The target is Gar1, a protein of the H/ACA RNA-protein complex, from an Asgard group archaeon. The sequence used here may cover just one domain.

Target sequence: MNLRRLGKVLHVSKTGSIILRTQKIPGIGTSVVDKSLDRIGTVSDVFGPVTHPYVAVSPANNVDTDRLVNRVLYLYEG

The site centres on a loop of charged and hydrophobic residues, bordered by strands and a short helix. The binder is an antibody Fv with a heavy chain (HC) and a light chain (LC).

Starting design: VH: QVQLKESGPGLVAPSQSLSITCTVSGFSITDSAFNWVRQPPGKGLEWLGMILFNGKQYYNSALKSRLSISKDNSKSQVFLKMNSLHTDDTARYYCARVSPVNPSYWGQGTTLTVSS VL: DIQMTQSPASLSASVGETVTITCRASGNIDDFLAWYQQKQGKSPQLLVYYADDLADGVPSRFSGSGSGTQYSLKINSLQPEDFGSYYCQHFYFGQRTFGGGTKLEIK

Structure prediction before any mutation:
Amino acid sequence: MNLRRLGKVLHVSKTGSIILRTQKIPGIGTSVVDKSLDRIGTVSDVFGPVTHPYVAVSPANNVDTDRLVNRVLYLYEG
Amino acid sequence: QVQLKESGPGLVAPSQSLSITCTVSGFSITDSAFNWVRQPPGKGLEWLGMILFNGKQYYNSALKSRLSISKDNSKSQVFLKMNSLHTDDTARYYCARVSPVNPSYWGQGTTLTVSS
Amino acid sequence: DIQMTQSPASLSASVGETVTITCRASGNIDDFLAWYQQKQGKSPQLLVYYADDLADGVPSRFSGSGSGTQYSLKINSLQPEDFGSYYCQHFYFGQRTFGGGTKLEIK
């Protein structure tokens, strides 16, 4: 299992994207999962400081994004 | 309304194979991980394995050689197969979706009796 | 594989008492731990996720705690409806393991 800690969710944007900060830039299009290994969404954008960037995750269908705030999410890399 | 319903043979002879189908209604299974869990009569819960959103499977290491989990997203079904049954495999078999961010669901389970 | 040692195996307590159930993991599970309640004849129900986060609808008299390898479920002010079996489960990465269970009997 190729599972890497992405980071803790800070908030959900007005457009519905899941926003968090991370230490290492993830690949755009990488699947994002929770601790139960459900797919939460996909990395859609990376922005901000190079050394501690913000990451936007586009949520999958039927994800209750309000429950994600303060949860740790993971990159599922294959 | 969400429902997980297990359907299996009920009674099977030793050395035969078990096939159980979990039929899911009320949500798309495409992005969810599903677990199989069993409980022998009067005993505790035992995790058997899981299947992820992308079809990757993980198994209880003690049972891995006898287990196979698959799914069909278009039919909303998750499948469990277990080979080389023993009388010790007599149990209630559950399918479950457990999530901290979405509601968690368990089927009511289906009983398997392994007896000659 | 990470094993879960749950104790006690059975517990008898009176309504109004406080009880604690413990689980020890054989390795660090980083709060990838859940607690389940199972009433007789029913499917398991999630009580606690992430070691200390109560599932929706679970009364506040339940609380989870712990980190690393040591985790606890505490039930304050026991009610008659709390009797049944309790299980911890780690879900660290692609593995899941239940503890052996605790049967809680109310007197």

Binder residues carry an HC or LC prefix, and bare residue names belong to the target. Numbering is sequential along each chain, with no antibody numbering scheme. All structures and binding outcomes here are computed predictions, not measurements. Each mutant is made from, and compared with, the running best, which begins as the starting design.

## Mutant 1

How does HC F34->V with HC N102->Q compare with the running best? It far outperforms it in predicted binding and becomes the running best.

In CDR-H3, HC N102 hydrogen-bonds to the backbone of D64. The longer glutamine bonds to the backbone of N61 instead and also rests against N62 and V63, so its reach may suit this loop. HC position 34, in CDR-H1, makes no stable target contact with either side chain, though it could shape the binding surface from within. Neither mutation can be credited alone.

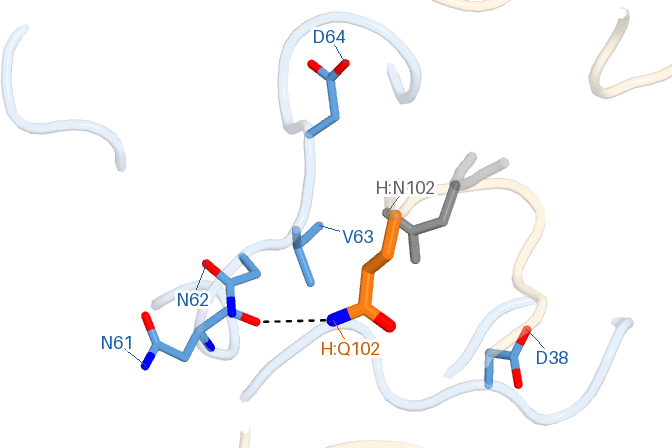
HC N102->Q near D38 and N61 to D64, with the old side chain gray, the new one orange and target residues blue. The close-ups each come from a single predicted structure, whose polar contacts are dashed; a bond that most other predictions lack is treated as absent in the text.

## Mutant 2

Is HC N54->D bad news for binding? No, predicted binding rises, and this mutant becomes the running best.

In the current model, HC N54 of CDR-H2 only grazes Y76. Aspartate lies against that tyrosine and hydrogen-bonds to it. The two side chains are nearly the same size, so the likely advantage is that a carboxylate accepts a bond from a hydroxyl more strongly than an amide does.

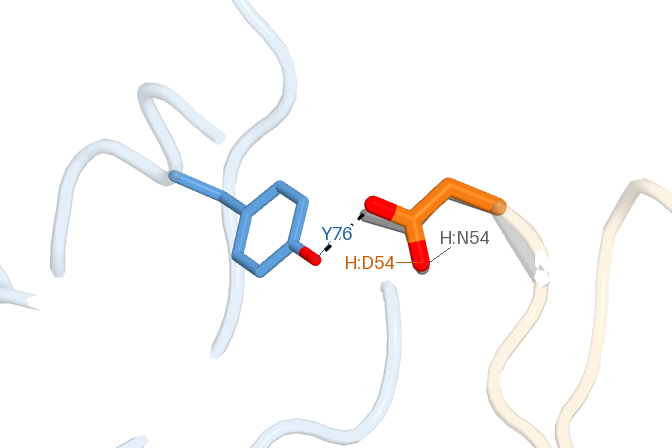
HC N54->D beside Y76.

## Mutant 3

Where does HC A33->N with LC F32->Y land relative to the running best? Above it in predicted binding, so both mutations are carried forward.

HC A33, in CDR-H1, has no lasting contact, whereas asparagine hydrogen-bonds to D38 and the backbone of L37. In CDR-L1, tyrosine keeps the phenylalanine's packing on D34, K35 and S36 and adds a bond to the K35 backbone. Both supply polar partners to the same target loop, and either or both may explain the gain.

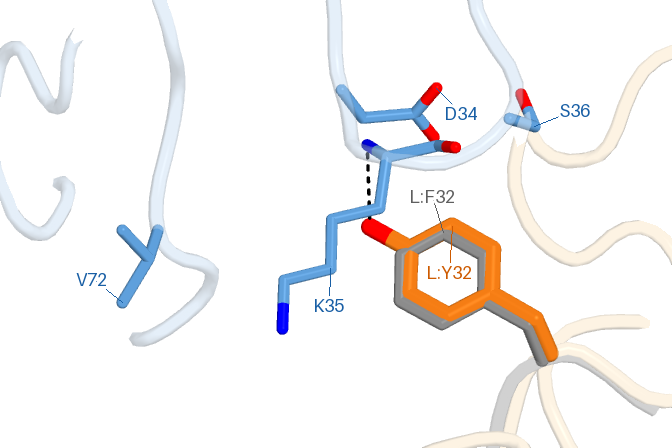
LC F32->Y with D34, K35, S36 and V72.

## Mutant 4

Would HC Y58->F make predicted binding better or worse? Neither, and the running best stands.

This CDR-H2 ring sits against L37 in both versions, and phenylalanine also touches M1. The hydroxyl appears dispensable beside these hydrophobic neighbours.

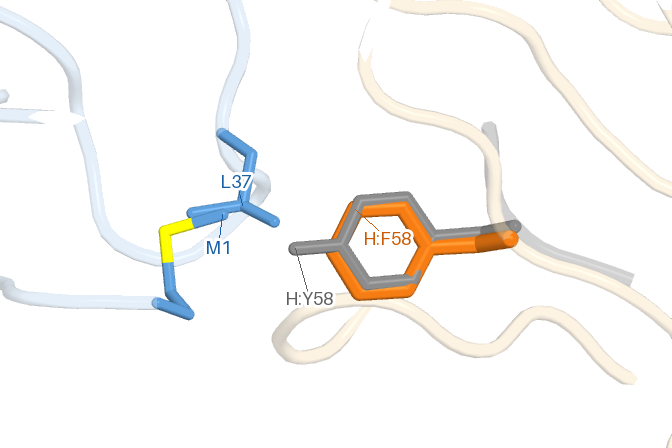
HC Y58->F with M1 and L37.

## Mutant 5

Is HC K56->N harmful or helpful to the complex? It is predicted to be roughly neutral and is not kept.

At this CDR-H2 position, lysine and asparagine both merely brush M1, Y76 and G78. Such a peripheral side chain probably has little to lose with its charge.

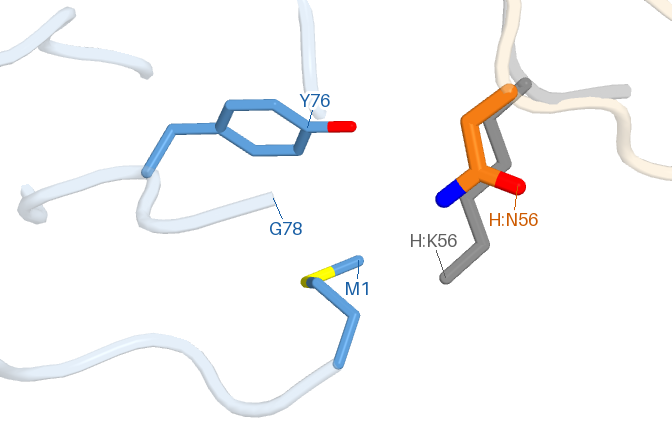
HC K56->N near M1, Y76 and G78.

## Mutant 6

How does HC N33->P compare with the running best? It falls short in predicted affinity and is dropped.

Proline rests against D38 but cannot make asparagine's hydrogen bonds to that residue and the L37 backbone. HC S99 picks up a bond to D38, while HC Q102 loses its bond to N61. The missing polar side chain is a plausible cause, though proline may also strain CDR-H1.

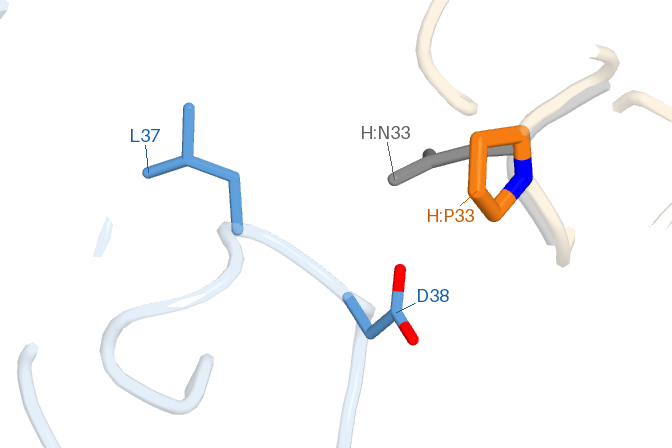
HC N33->P with L37 and D38.

## Mutant 7

Is HC P100->S with HC V101->Y bad news for binding? No, the prediction is about level, and the running best stays.

In CDR-H3, serine trades proline's packing on S36 and D38 for a bond from its own backbone to D38. Tyrosine retains valine's contacts with I40 and L68 and its backbone bond with D64, leaves V63, and reaches D34 and R67. Meanwhile, the bond from HC N33 to D38 and the salt bridge from LC D53 to R67 disappear. Gains and losses may cancel.

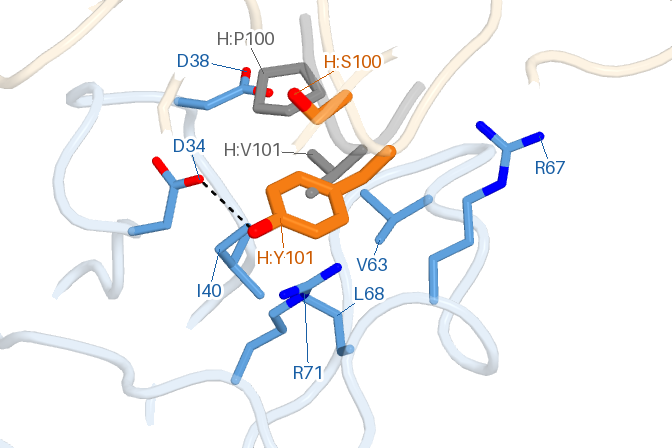
HC P100->S and HC V101->Y with D34, D38, I40, V63, R67 and L68.

## Mutant 8

Where does HC L52->F with LC D53->T land? Far below the running best in predicted binding, so it is discarded.

In CDR-H2, phenylalanine contacts L37 and Y76 just as leucine does. In CDR-L2, threonine gives up aspartate's salt bridge to R67 and finds no replacement. HC V101 also slips off I40 and V63. The bulkier ring may disturb the fit, but this pair cannot separate that from the lost charge.

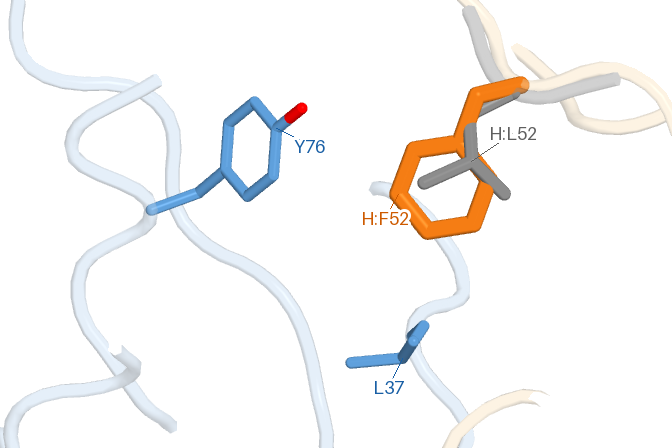
HC L52->F with L37 and Y76.

## Mutant 9

Would HC Y58->F with HC P100->Y make predicted binding better or worse? Neither, so the running best is unchanged.

HC F58 again touches M1 as well as L37. HC Y100 exchanges proline's packing on S36 and D38 for bonds from its backbone to D38 and R67, while LC Y32 loses its bond to K35. The new ring finds no steady packing partner, which may be why its size brings nothing.

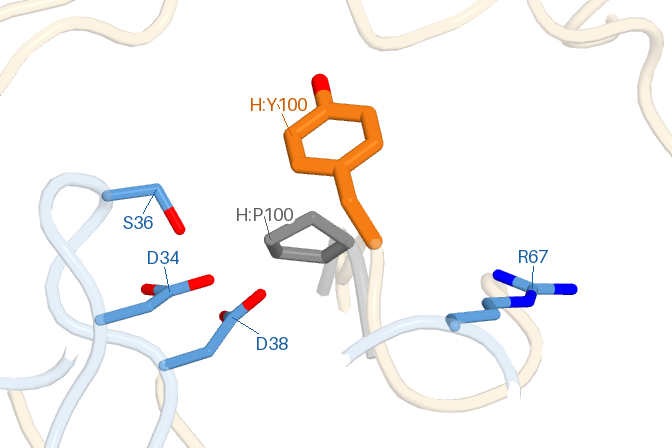
HC P100->Y with D34, S36, D38 and R67.

## Mutant 10

Is LC Y50->W harmful or helpful? It is roughly neutral in the prediction and is not adopted.

This CDR-L2 tyrosine hydrogen-bonds to D34 and lies against R71. Tryptophan loses the bond but contacts both R67 and R71. Aromatic faces pair well with arginine, which may offset both that loss and HC V101 leaving V63 and L68.

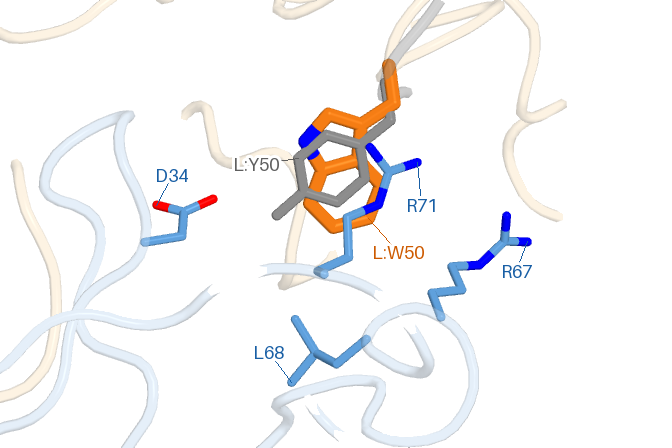
LC Y50->W with D34, R67, L68 and R71.

## Mutant 11

How does HC P100->Y alone compare with the running best? It closely matches it in predicted affinity and is not kept.

Backbone bonds to D38 and R67 again replace the proline's packing, and HC S99 takes over from HC N33 in bonding to D38. With the mutation isolated, proline looks replaceable, and D38 seems able to switch partners at little cost.

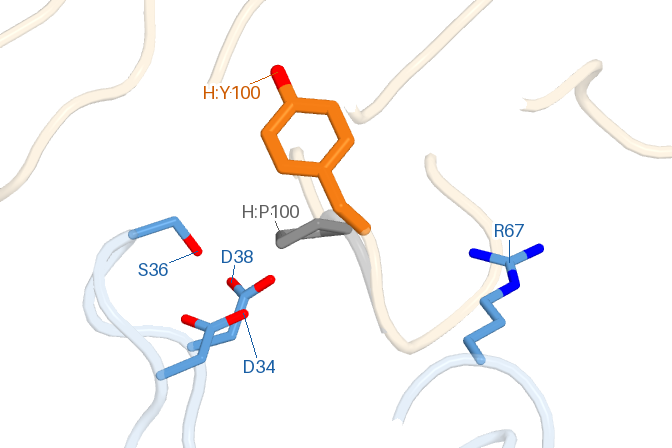
HC P100->Y, as a single mutation, with D34, S36, D38 and R67.

## Mutant 12

Is HC R97->Y with LC F91->T bad news for binding? No, it is predicted to be neutral, and the running best holds.

HC position 97, in CDR-H3, only skims N62 before and after. In CDR-L3, threonine replaces a ring that scarcely meets K35 and S36, and hydrogen-bonds to S36 through both backbone and side chain. The LC D53 salt bridge to R67 is lost, so the new bonds may only compensate for losses elsewhere.

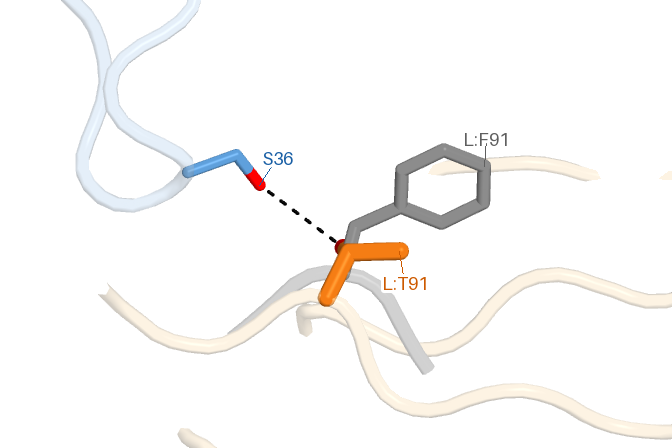
LC F91->T beside S36.

## Mutant 13

Where does HC P100->Y with LC D53->R land? On par with the running best in predicted binding, and neither mutation is kept.

HC Y100 makes its familiar backbone bonds. LC R53 gives up the salt bridge to R67, bonds to that residue's backbone instead, and brings a positive charge near R71. Since even charge reversal is tolerated here, the lost salt bridge alone seems unlikely to explain mutant 8, and suspicion shifts toward HC L52->F.

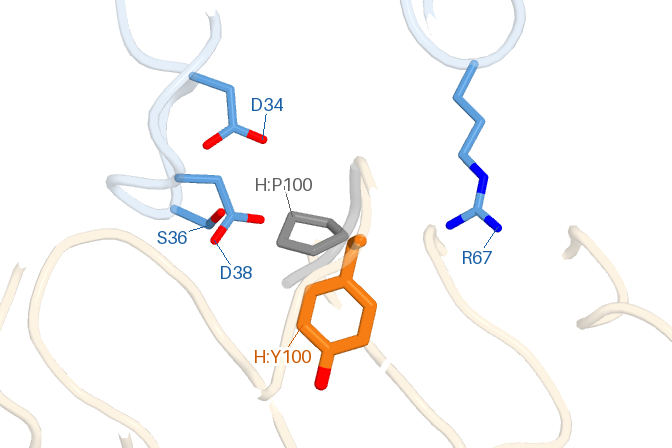
HC P100->Y with D34, S36, D38 and R67 in the double mutant.

## Mutant 14

Would LC Y50->I with LC G94->T make predicted binding better or worse? Neither, and the running best remains.

Isoleucine keeps the contact with R71 but loses the bond to D34. LC position 94, in CDR-L3, hardly reaches L37 as either glycine or threonine. Tyrosine, tryptophan and isoleucine at LC position 50 all meet R71, suggesting that packing there needs no aromatic ring and that the D34 bond is optional.

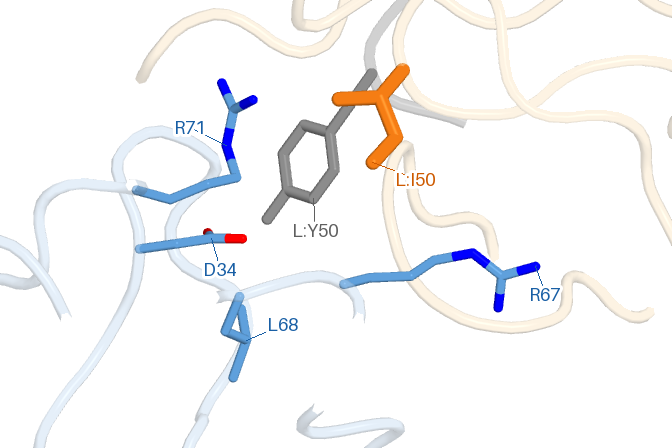
LC Y50->I with D34, R67, L68 and R71.

## Mutant 15

Is HC L52->I with HC F53->W harmful or helpful? It is predicted to be roughly neutral and is left behind.

Isoleucine draws back from L37 and Y76. Next to it in CDR-H2, tryptophan keeps the phenylalanine's contacts with V33, R39 and Y76, loses S31, and hydrogen-bonds to the L37 backbone. That bond may make up for looser packing, or isoleucine may simply be close enough to leucine.

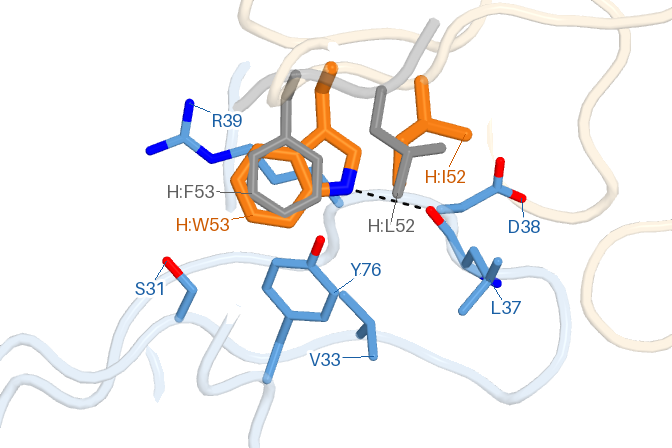
HC L52->I and HC F53->W with S31, V33, L37, R39 and Y76.

## Mutant 16

How does HC L52->E with LC F93->M compare with the running best? It falls far short in predicted affinity and is dropped.

Glutamate still touches L37 and now hydrogen-bonds to Y76. In CDR-L3, methionine preserves the phenylalanine's contact with L3 and backbone bond with K35, and adds packing on K35. These contacts do not explain so large a drop. One possibility is the cost of burying a charge beside L37 and near HC D54, though methionine may contribute.

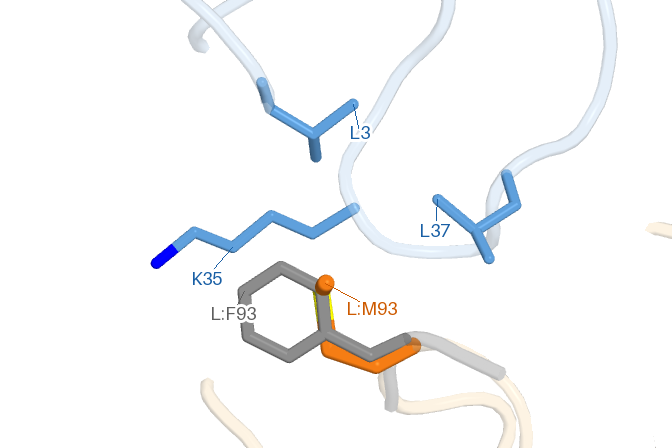
LC F93->M with L3, K35 and L37.

## Mutant 17

Is HC D54->N with LC F93->G bad news for binding? Yes, predicted binding suffers, and the running best stays.

Asparagine lets go of the hydrogen bond to Y76, undoing the mutation that helps on its own in mutant 2. Glycine keeps the backbone bond with K35 but has no side chain to cover L3. The reversal probably accounts for at least part of the loss, leaving glycine's share uncertain.

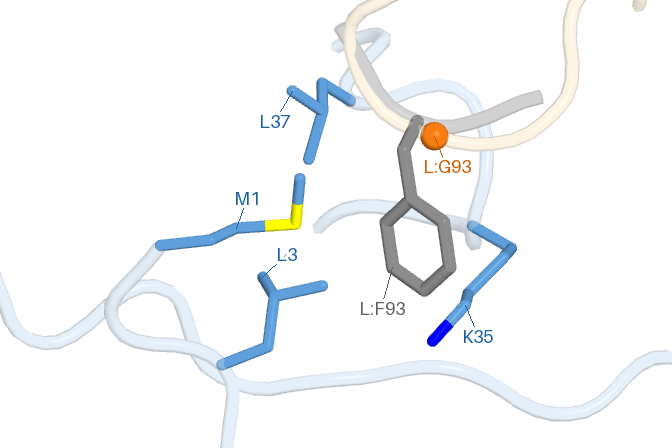
LC F93->G with M1, L3, K35 and L37.

## The final design

The overall best is mutant 3, which is predicted to bind far better than the start and has a confidently modelled interface. It carries HC A33->N, HC F34->V, HC N54->D, HC N102->Q and LC F32->Y.

Final design: VH: QVQLKESGPGLVAPSQSLSITCTVSGFSITDSNVNWVRQPPGKGLEWLGMILFDGKQYYNSALKSRLSISKDNSKSQVFLKMNSLHTDDTARYYCARVSPVQPSYWGQGTTLTVSS VL: DIQMTQSPASLSASVGETVTITCRASGNIDDYLAWYQQKQGKSPQLLVYYADDLADGVPSRFSGSGSGTQYSLKINSLQPEDFGSYYCQHFYFGQRTFGGGTKLEIK

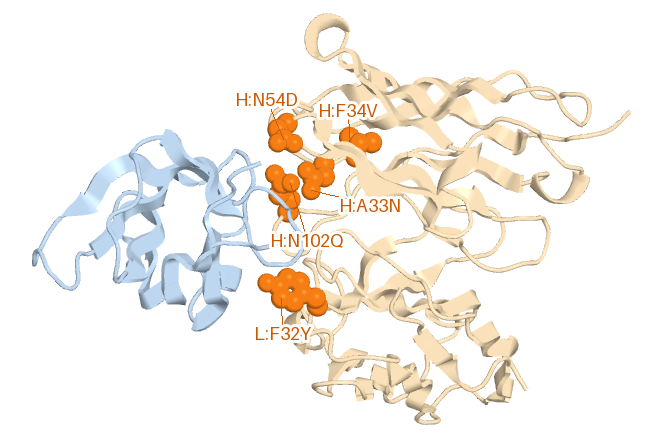
The whole final complex, with the target pale blue, the binder pale orange and side chains that differ from the start as orange spheres.

## What Gar1 wants from a binder

The predictions favor hydrogen-bonding partners along the loop from D34 to D38, supplied by HC N33 and LC Y32 alongside LC R96 and the backbone of LC F93. On the neighbouring loop they favor HC Q102 reaching N61 and V63, an arrangement that arrives together with HC V34. The clearest single preference is aspartate over asparagine at HC position 54, facing Y76.

Around these bonds, the models favor an aliphatic side chain at HC position 52 by L37, an aromatic one at HC position 53 over V33, R39 and Y76, and hydrophobic packing from HC position 101 on I40 and L68. Acidic residues meet K35, R39 and R67, although the salt bridge from LC D53 appears expendable. HC positions 56, 58 and 100 and LC position 50 tolerate the substitutions tried, without predicted gain.

The predictions argue against proline at HC position 33 and against phenylalanine or glutamate at HC position 52, though the latter two are seen only in double mutants. They also caution against trusting a new hydrogen bond by itself, since several mutants gain one with no rise in predicted binding.